# Reshaping a nanobody against archaeal HypA

The nanobody covers a mostly helical surface of HypA, an archaeal hydrogenase maturation factor. The target's N-terminal helix and a second helix together present a patch of hydrophobic side chains, bordered by glutamines and glutamates.

Target sequence: MIHELQIASNLMQAVLEAAAGYDGVKKVEEVHLSIGRLTFVGEEQLRFCWQAVTEERELLKGSKLVISEEEVKVKCTSCGYQGDLEVKEDPLYHYMLPAFACPGCGSKVEIESGMGIMVRNVKLMVEDPEDDGDG

Starting nanobody: QVQLVESGGGLVQAGGSLRLSCAASGFTSSILIMYWYRQAPGKEREWVAAIALSSGSTEYADSVKGRFTISRDNAKNTVYLQMNSLKPEDTAVYYCYVYDGGDYWGQGTQVTVSA

Computed backbone of the complex, before any changes:
């Protein structure tokens, strides 16, 4: 919850910076975002926070988060395994920092992905010069 | 700098109602969202409800949907939590929270629901 507001605020700044690189941008329509499974970010909570932080910014007001989930990828330095690792959620624990075991050899693995949040792309509405000529 | 003052906690019988208040002051920027959290004995603090102060949009934890209502008075920078149909499992210290360049918590108000 607190985490989602901080994420939404940082995301807003990143989107504003990205949009500033284009002329004639009327609105941001969509923000395409990947969220790692190990962040345990609540999607509905993030959407609520996004709406709140963008509400008074005309460029961003009404924009939608399009969210995809990034799977956990691990690397084992003991046997050379690289790949996915299935993560079970336990409702008794609000965050997970489990010691992941390599499915090939049982040694500890290093996490390569699944802990990040990344903007994949941003859909913009730009002013069409032909439409602007019509008014 | 940010100050949050909760009030309205107390002892109430199951099935009863209680209204909490959280007054906020001392901001360096506009608050966007005010939150209610609660912490029962031996448990971690959990989110209860949130309200976006500009739009009035609300969200609730599943455990309180239909029983609790968050509302606001922007002129007073105050939010309220109307708690109806209270259950013993609602017993907790209730905290308000805002983010304004940092995390700000109130001191909390005790709510106790007897069977």
């Amino acid at each position: 919850m607190i985490h989602e507001l901080q994420i939404a605020s940082n995301l807003m700044q990143a989107v504003l910076e990205a949009a500033a690189g284009y002329d004639g941008v009327k609105k941001v329509e969509e923000v395409h975002l990947s969220i790692g499974r190990l962040t345990f970010v609540g999607e509905e909570q993030l959407r609520f926070c996004w709406q709140a932080v963008t509400e008074e910014r005309e460029l961003l007001k009404g924009s939608k988060l399009v969210i995809s989930e990034e799977e956990v990828k691990v690397k084992c330095t003991s046997c050379g395994y690289q790949g996915d690792l299935e993560v079970k959620e336990d409702p008794l624990y609000h965050y997970m920092l489990p010691a992941f075991a390599c499915p090939g050899c049982g040694s500890k693995v290093e996490i390569e992905s699944g802990m990040g949040i990344m903007v994949r792309n941003v859909k913009l509405m730009v002013e069409d010069p032909e439409d602007d000529g019509d008014g | 700098q940010v100050q949050l003052v909760e009030s309205g906690g107390g002892l109430v019988q199951a099935g009863g109602s209680l209204r909490l208040s959280c007054a906020a002051s001392g901001f360096t920027s506009s608050i966007l969202i005010m939150y209610w959290y609660r912490q029962a004995p031996g448990k971690e603090r959990e989110w209860v409800a949130a309200i976006a102060l500009s739009s009035g949009s609300t969200e609730y934890a599943d455990s309180v949907k239909g029983r609790f209502t968050i509302s606001r008075d922007n002129a007073k920078n105050t939010v309220y939590l109307q708690m109806n149909s209270l259950k013993p499992e609602d017993t907790a210290v209730y905290y308000c929270y805002v983010y304004d360049g940092g995390d700000y918590w109130g001191q909390g108000t005790q709510v106790t629901v007897s069977a």

Numbering runs sequentially along each chain, without an antibody scheme. All structures and outcomes here are computed predictions, plausible but untested by experiment.

At the start, binder residues I33, A50, A52 and E59 surround the target's F48, while binder Y37, Y97 and W105 gather around its I2. Each mutant is built on the running best, initially this design, and compared with it.

## G101D

Binder G101, in CDR3, makes no lasting contact with HypA. With aspartate there, computed binding stays about level, and the replacement is left behind. D101 finds no steady partner either, which probably explains the indifference.

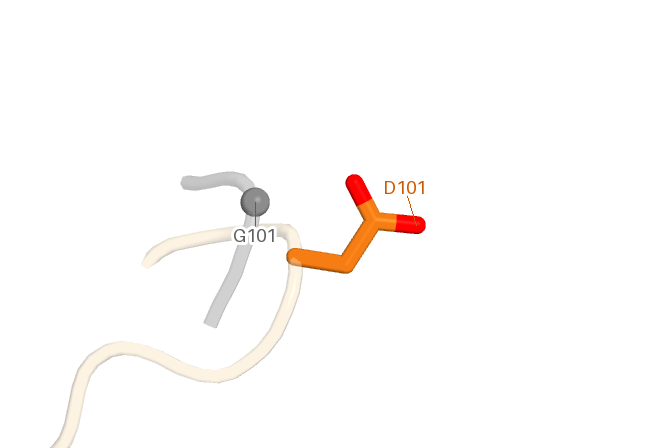
G101D has no target residue near enough to draw; close-ups show old side chains in gray, new ones in orange and target residues in blue. Throughout, dashed lines are the polar contacts of just the one model drawn; a bond that most other predictions lack is treated as absent in the text.

## I33R

In CDR1, binder I33 rests against the target's F48, C49 and A52. Arginine sends computed binding down. The mutant has no reliable placement, plausibly because a long, charged side chain suits this nonpolar patch poorly.

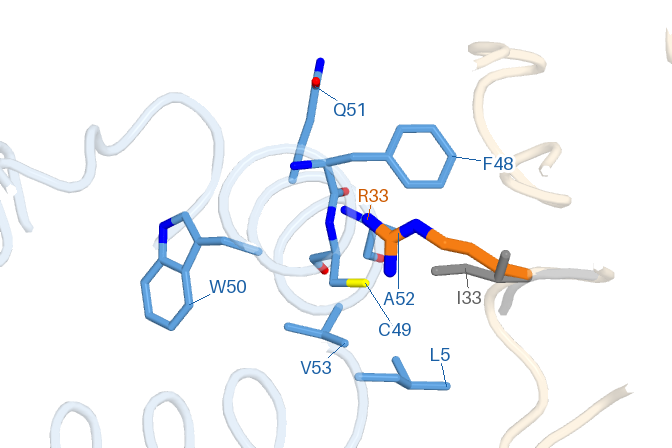
I33R, laid onto the earlier pose, with target F48, C49, A52 and their neighbors.

## S54R

Binder S54, in CDR2, hydrogen-bonds to target E56. Computed binding goes up with arginine, making this mutant the running best. R54 lies along E56 and forms a salt bridge with it, so reach and complementary charge probably both help.

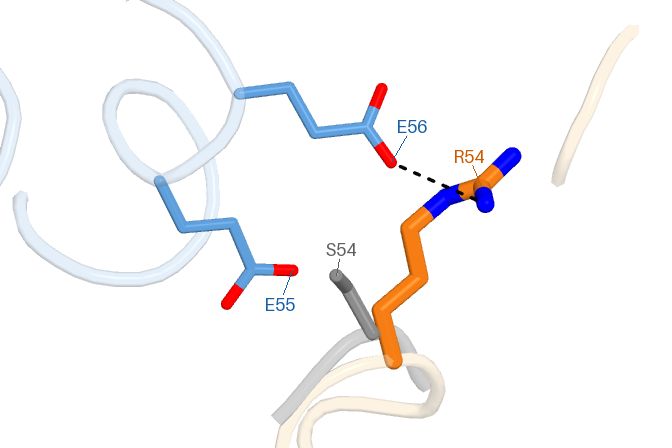
S54R beside target E55 and E56.

## L53T and S57K

Of these CDR2 residues, L53 has no steady target contact and S57 only grazes the target's F48. The pair takes computed binding down. No dependable pose emerges, and the sparse original contacts do not explain the loss.

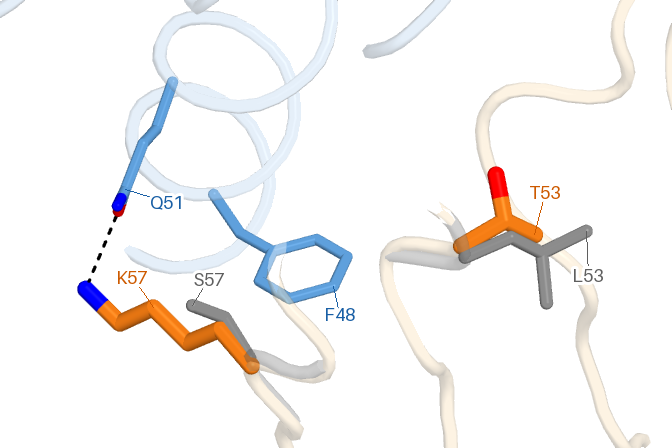
L53T and S57K with target F48 and Q51.

## S55G

Binder S55 just brushes target E55. When it becomes glycine, computed binding falls. The pose is uncertain; added flexibility in CDR2 is a possible cause, since there is little contact to lose.

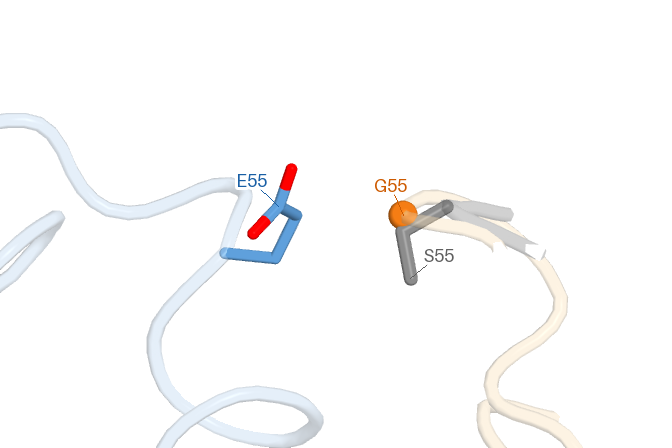
S55G near target E55.

## A50E

The methyl group of binder A50 sits against target F48. Glutamate drives computed binding sharply down. The complex has no convincing arrangement, and the likely trouble is a larger, charged group buried against the aromatic ring.

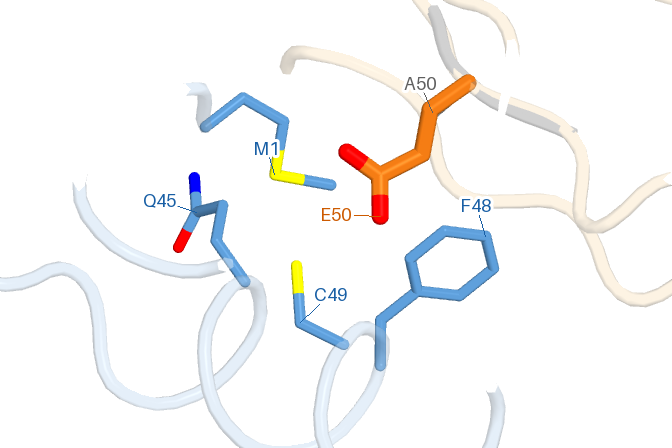
A50E, superimposed on the earlier pose, with target M1, Q45, F48 and C49.

## R54Y and E59R

Binder R54 holds the salt bridge to target E56, while binder E59 touches M1 and F48 close to the like-charged E44. Together the replacements bring computed binding far down, leaving no trustworthy pose. Tyrosine cannot keep the salt bridge, and arginine may suit the nonpolar neighbors of position 59 poorly, but their shares cannot be separated.

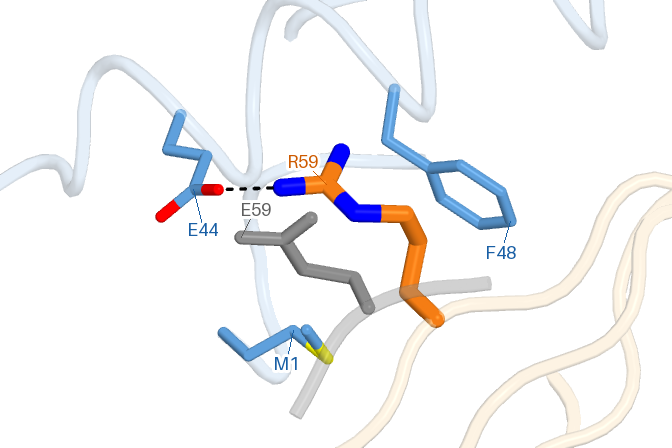
E59R with target M1, E44 and F48.

## A52L and R54S

Binder A52 touches target F48, and R54, here returned to serine, pairs with target E56. Computed binding drops steeply. The mutant cannot be placed with confidence. Serine gives up an earlier gain, and leucine may add an awkward fit beside F48.

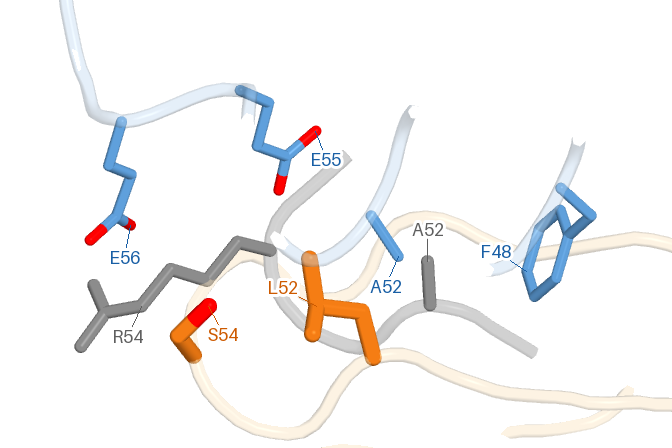
A52L and R54S with target F48, A52, E55 and E56.

## I33V, Y35D, S57N and Y97R

Binder I33 contacts target F48, C49 and A52; binder Y35 meets M1, S57 skims F48, and Y97 leans on I2. With all four replaced, computed binding is essentially unchanged, and the running best stands.

V33 keeps only F48, while D35 and R97 make glancing contacts. However, N57 settles against F48 and hydrogen-bonds to target Q51, and new hydrogen bonds join the binder's S55 backbone to E55 and its Y99 to S9. Polar gains may be offsetting lost packing.

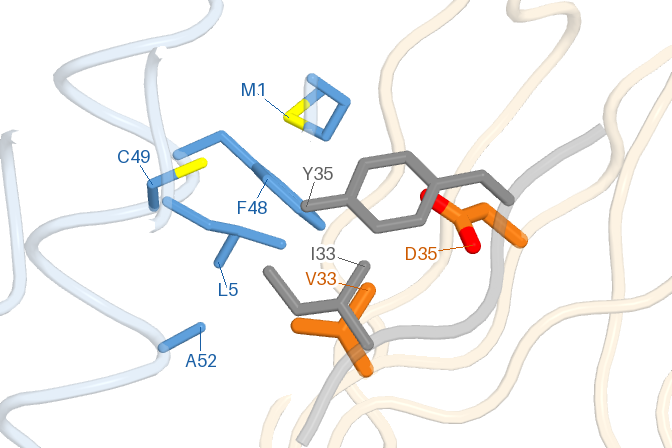
I33V and Y35D with target M1, L5, F48, C49 and A52.

## Y97F

Binder Y97, in CDR3, lies against target I2. Removing its hydroxyl leaves computed binding about where it was, so tyrosine stays. F97 keeps the I2 contact, suggesting that the ring does the work.

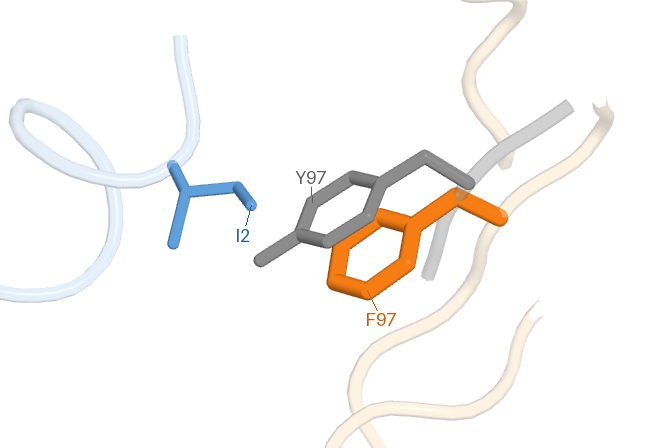
Y97F beside target I2.

## Y35W and S55Y

Binder Y35 contacts target M1, and binder S55 scarcely reaches E55. Enlarging both sends computed binding a long way down. With no reliable pose to inspect, crowding at either site is only a guess.

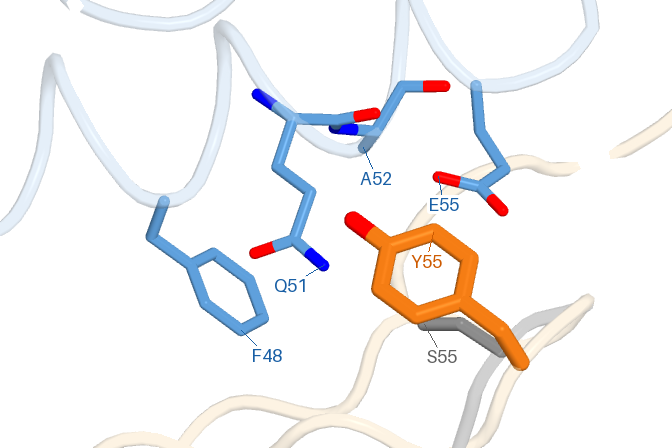
S55Y with target F48, Q51, A52 and E55.

## I33Q and S57R

Binder I33 covers the target's F48, C49 and A52, with binder S57 at the fringe of F48. A large fall in computed binding follows this pair, and the pose is unresolved. As with I33R, a polar group on the hydrophobic patch is suspect, although R57 could contribute.

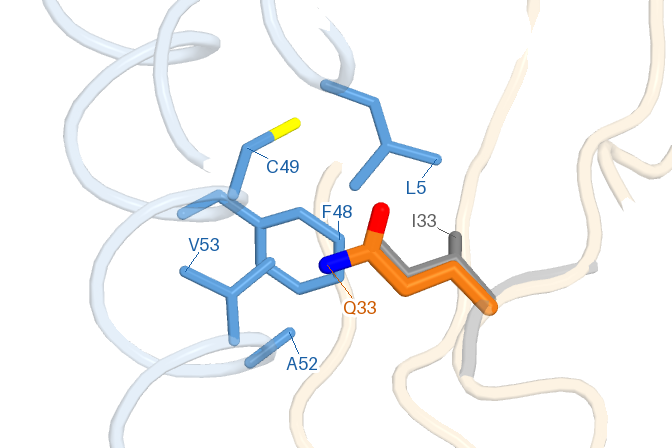
I33Q, laid onto the earlier pose, with target L5, F48, C49, A52 and V53.

## S57K and E59L

Binder S57 makes only slight contact with target F48; binder E59 touches M1 and F48 but brings its charge near E44. Computed binding rises, and both replacements enter the running best.

K57 lies against target Q51 and hydrogen-bonds to it, while L59 contacts M1, E44, Q45 and F48. Leucine probably relieves repulsion while extending the packing. Neither replacement is isolated, and since S57K also appeared in the loss with L53T, its value may depend on its company.

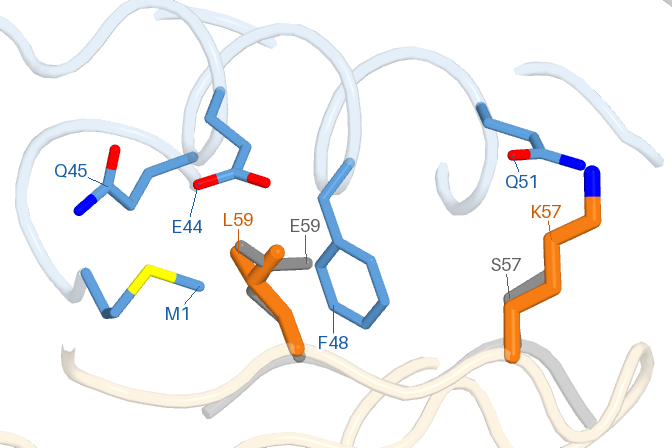
S57K and E59L with target M1, E44, Q45, F48 and Q51.

## Y35G, A52I, G102R and D103G

Binder Y35 now touches target M1 and L5, and binder A52 touches F48; G102 and D103 in CDR3 have no steady partners. Computed binding goes up, and all four are carried forward.

I52 spans the target's F48, Q51 and A52, whereas G35, R102 and G103 make no lasting contacts. Elsewhere, binder I33 trades C49 for L5, Y97 also reaches L5, and K57 gains F48. Broader packing by isoleucine is an attractive explanation, but removing the tyrosine may let its neighbors settle, and the CDR3 changes could matter indirectly.

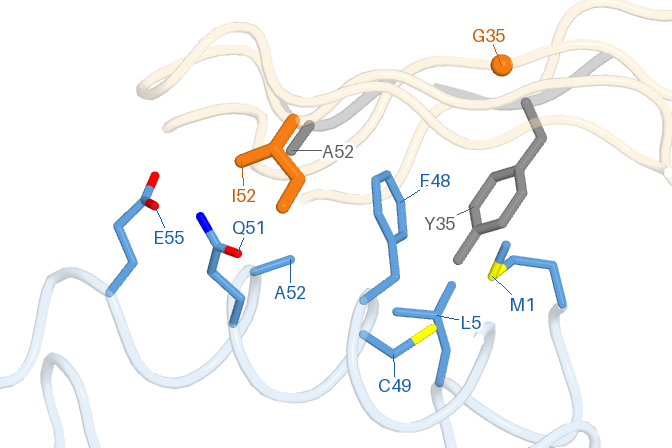
A52I and Y35G with target M1, L5, F48, Q51, A52 and nearby residues.

## L59F and Y99I

Binder L59 fits against target E44, Q45 and F48, while binder Y99 contacts L5 and hydrogen-bonds to S9. Here computed binding goes down heavily. No clear pose remains. Isoleucine cannot supply that hydrogen bond, and phenylalanine may be too bulky for position 59.

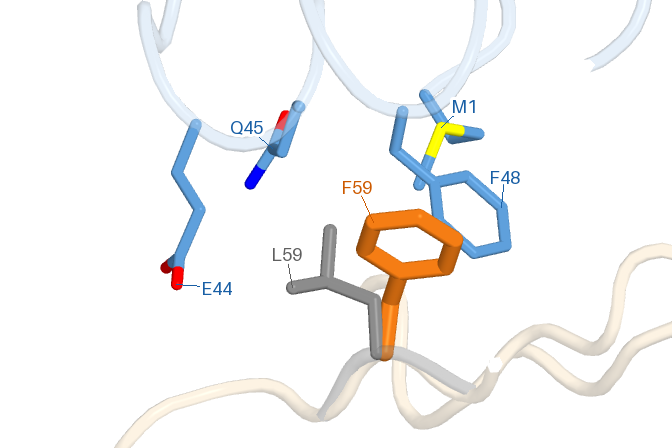
L59F, superimposed on the earlier pose, with target M1, E44, Q45 and F48.

## L59D and Y97V

This mutant replaces binder L59, which touches target E44, Q45 and F48, and binder Y97, which covers I2 and L5. The result is a steep drop in computed binding. D59 retains F48 but puts negative charge beside E44 again, and V97 reaches only I2. Repulsion and thinner packing probably outweigh the new contact and hydrogen bond between binder Y37 and target M1.

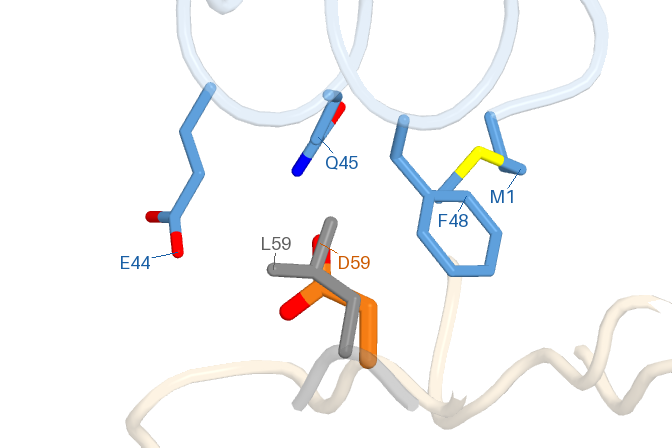
L59D with target M1, E44, Q45 and F48.

## I52L and Y99R

Binder I52 lies across target F48, Q51 and A52, and binder Y99 engages L5 and S9. Computed binding falls far below that of the running best, with no credible pose. Both mutants with leucine at 52 fare badly, as do both that lose Y99. Side-chain branching at 52 or the tyrosine's contacts may therefore matter, though neither is tested alone.

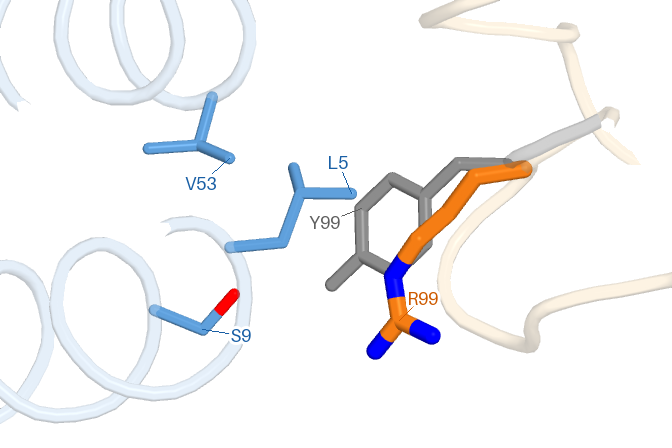
Y99R, laid onto the earlier pose, with target L5, S9 and V53.

## L32Y, G35Y, I52A and L59E

Binder L32 touches target V53. The other replacements restore starting residues at G35, which has no steady contact, and at I52 and L59, which flank target F48. Computed binding goes down by a wide margin.

Y32 adds target A52, and Y35 regains M1 and L5. But binder A52 reaches only F48, and E59 again sits near E44. Binder I33 and Y97 lose L5, and Y99 loses its bond to S9, despite added contacts with target C49 and Q6. Undoing parts of earlier gains probably explains the fall, leaving the effect of L32Y unknown.

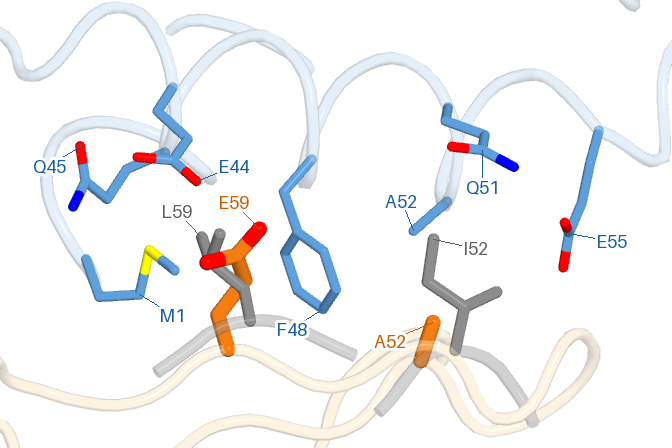
L59E and I52A with target E44, F48, Q51, A52 and their neighbors.

## The resulting design and what HypA asks of a binder

The best design overall carries Y35G, A52I, S54R, S57K, E59L, G102R and D103G. Its computed binding is far above that of the start, and its interface is predicted with moderate confidence.

Final nanobody: QVQLVESGGGLVQAGGSLRLSCAASGFTSSILIMGWYRQAPGKEREWVAAIILRSGKTLYADSVKGRFTISRDNAKNTVYLQMNSLKPEDTAVYYCYVYDGRGYWGQGTQVTVSA

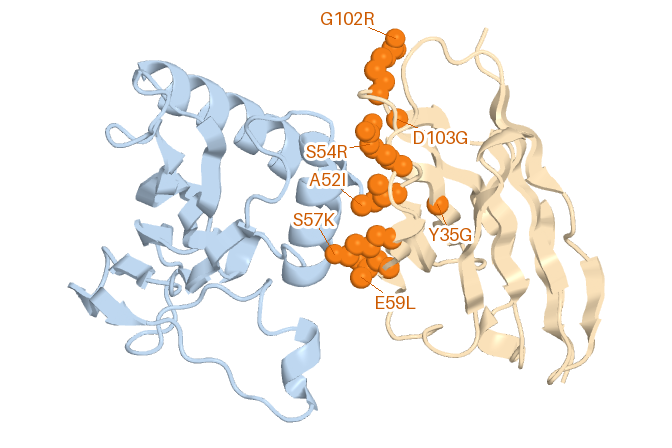
The final complex, with the target pale blue, the binder pale orange and side chains that differ from the start as orange spheres.

The predictions favor a nonpolar collar around target F48, with isoleucine at binder positions 33 and 52, a small alanine at 50 and leucine at 59. At the target's N-terminal end, the modelled interface relies on binder aromatics: Y37, Y97 and W105 around I2, W47 against M1, and Y99 on L5 with a hydrogen bond to S9. Phenylalanine serves about as well at 97, and position 35 can do without a ring in the final setting.

At the rim, the predictions favor long polar side chains with partners, binder R54 for target E56 and, less certainly, binder K57 for Q51. They disfavor charge within the collar, as with arginine at 33 or glutamate at 50, and also glycine at 55. On the weaker evidence of combined replacements, they argue against leucine at 52, the loss of Y99, and an acidic residue at 59 beside the target's E44.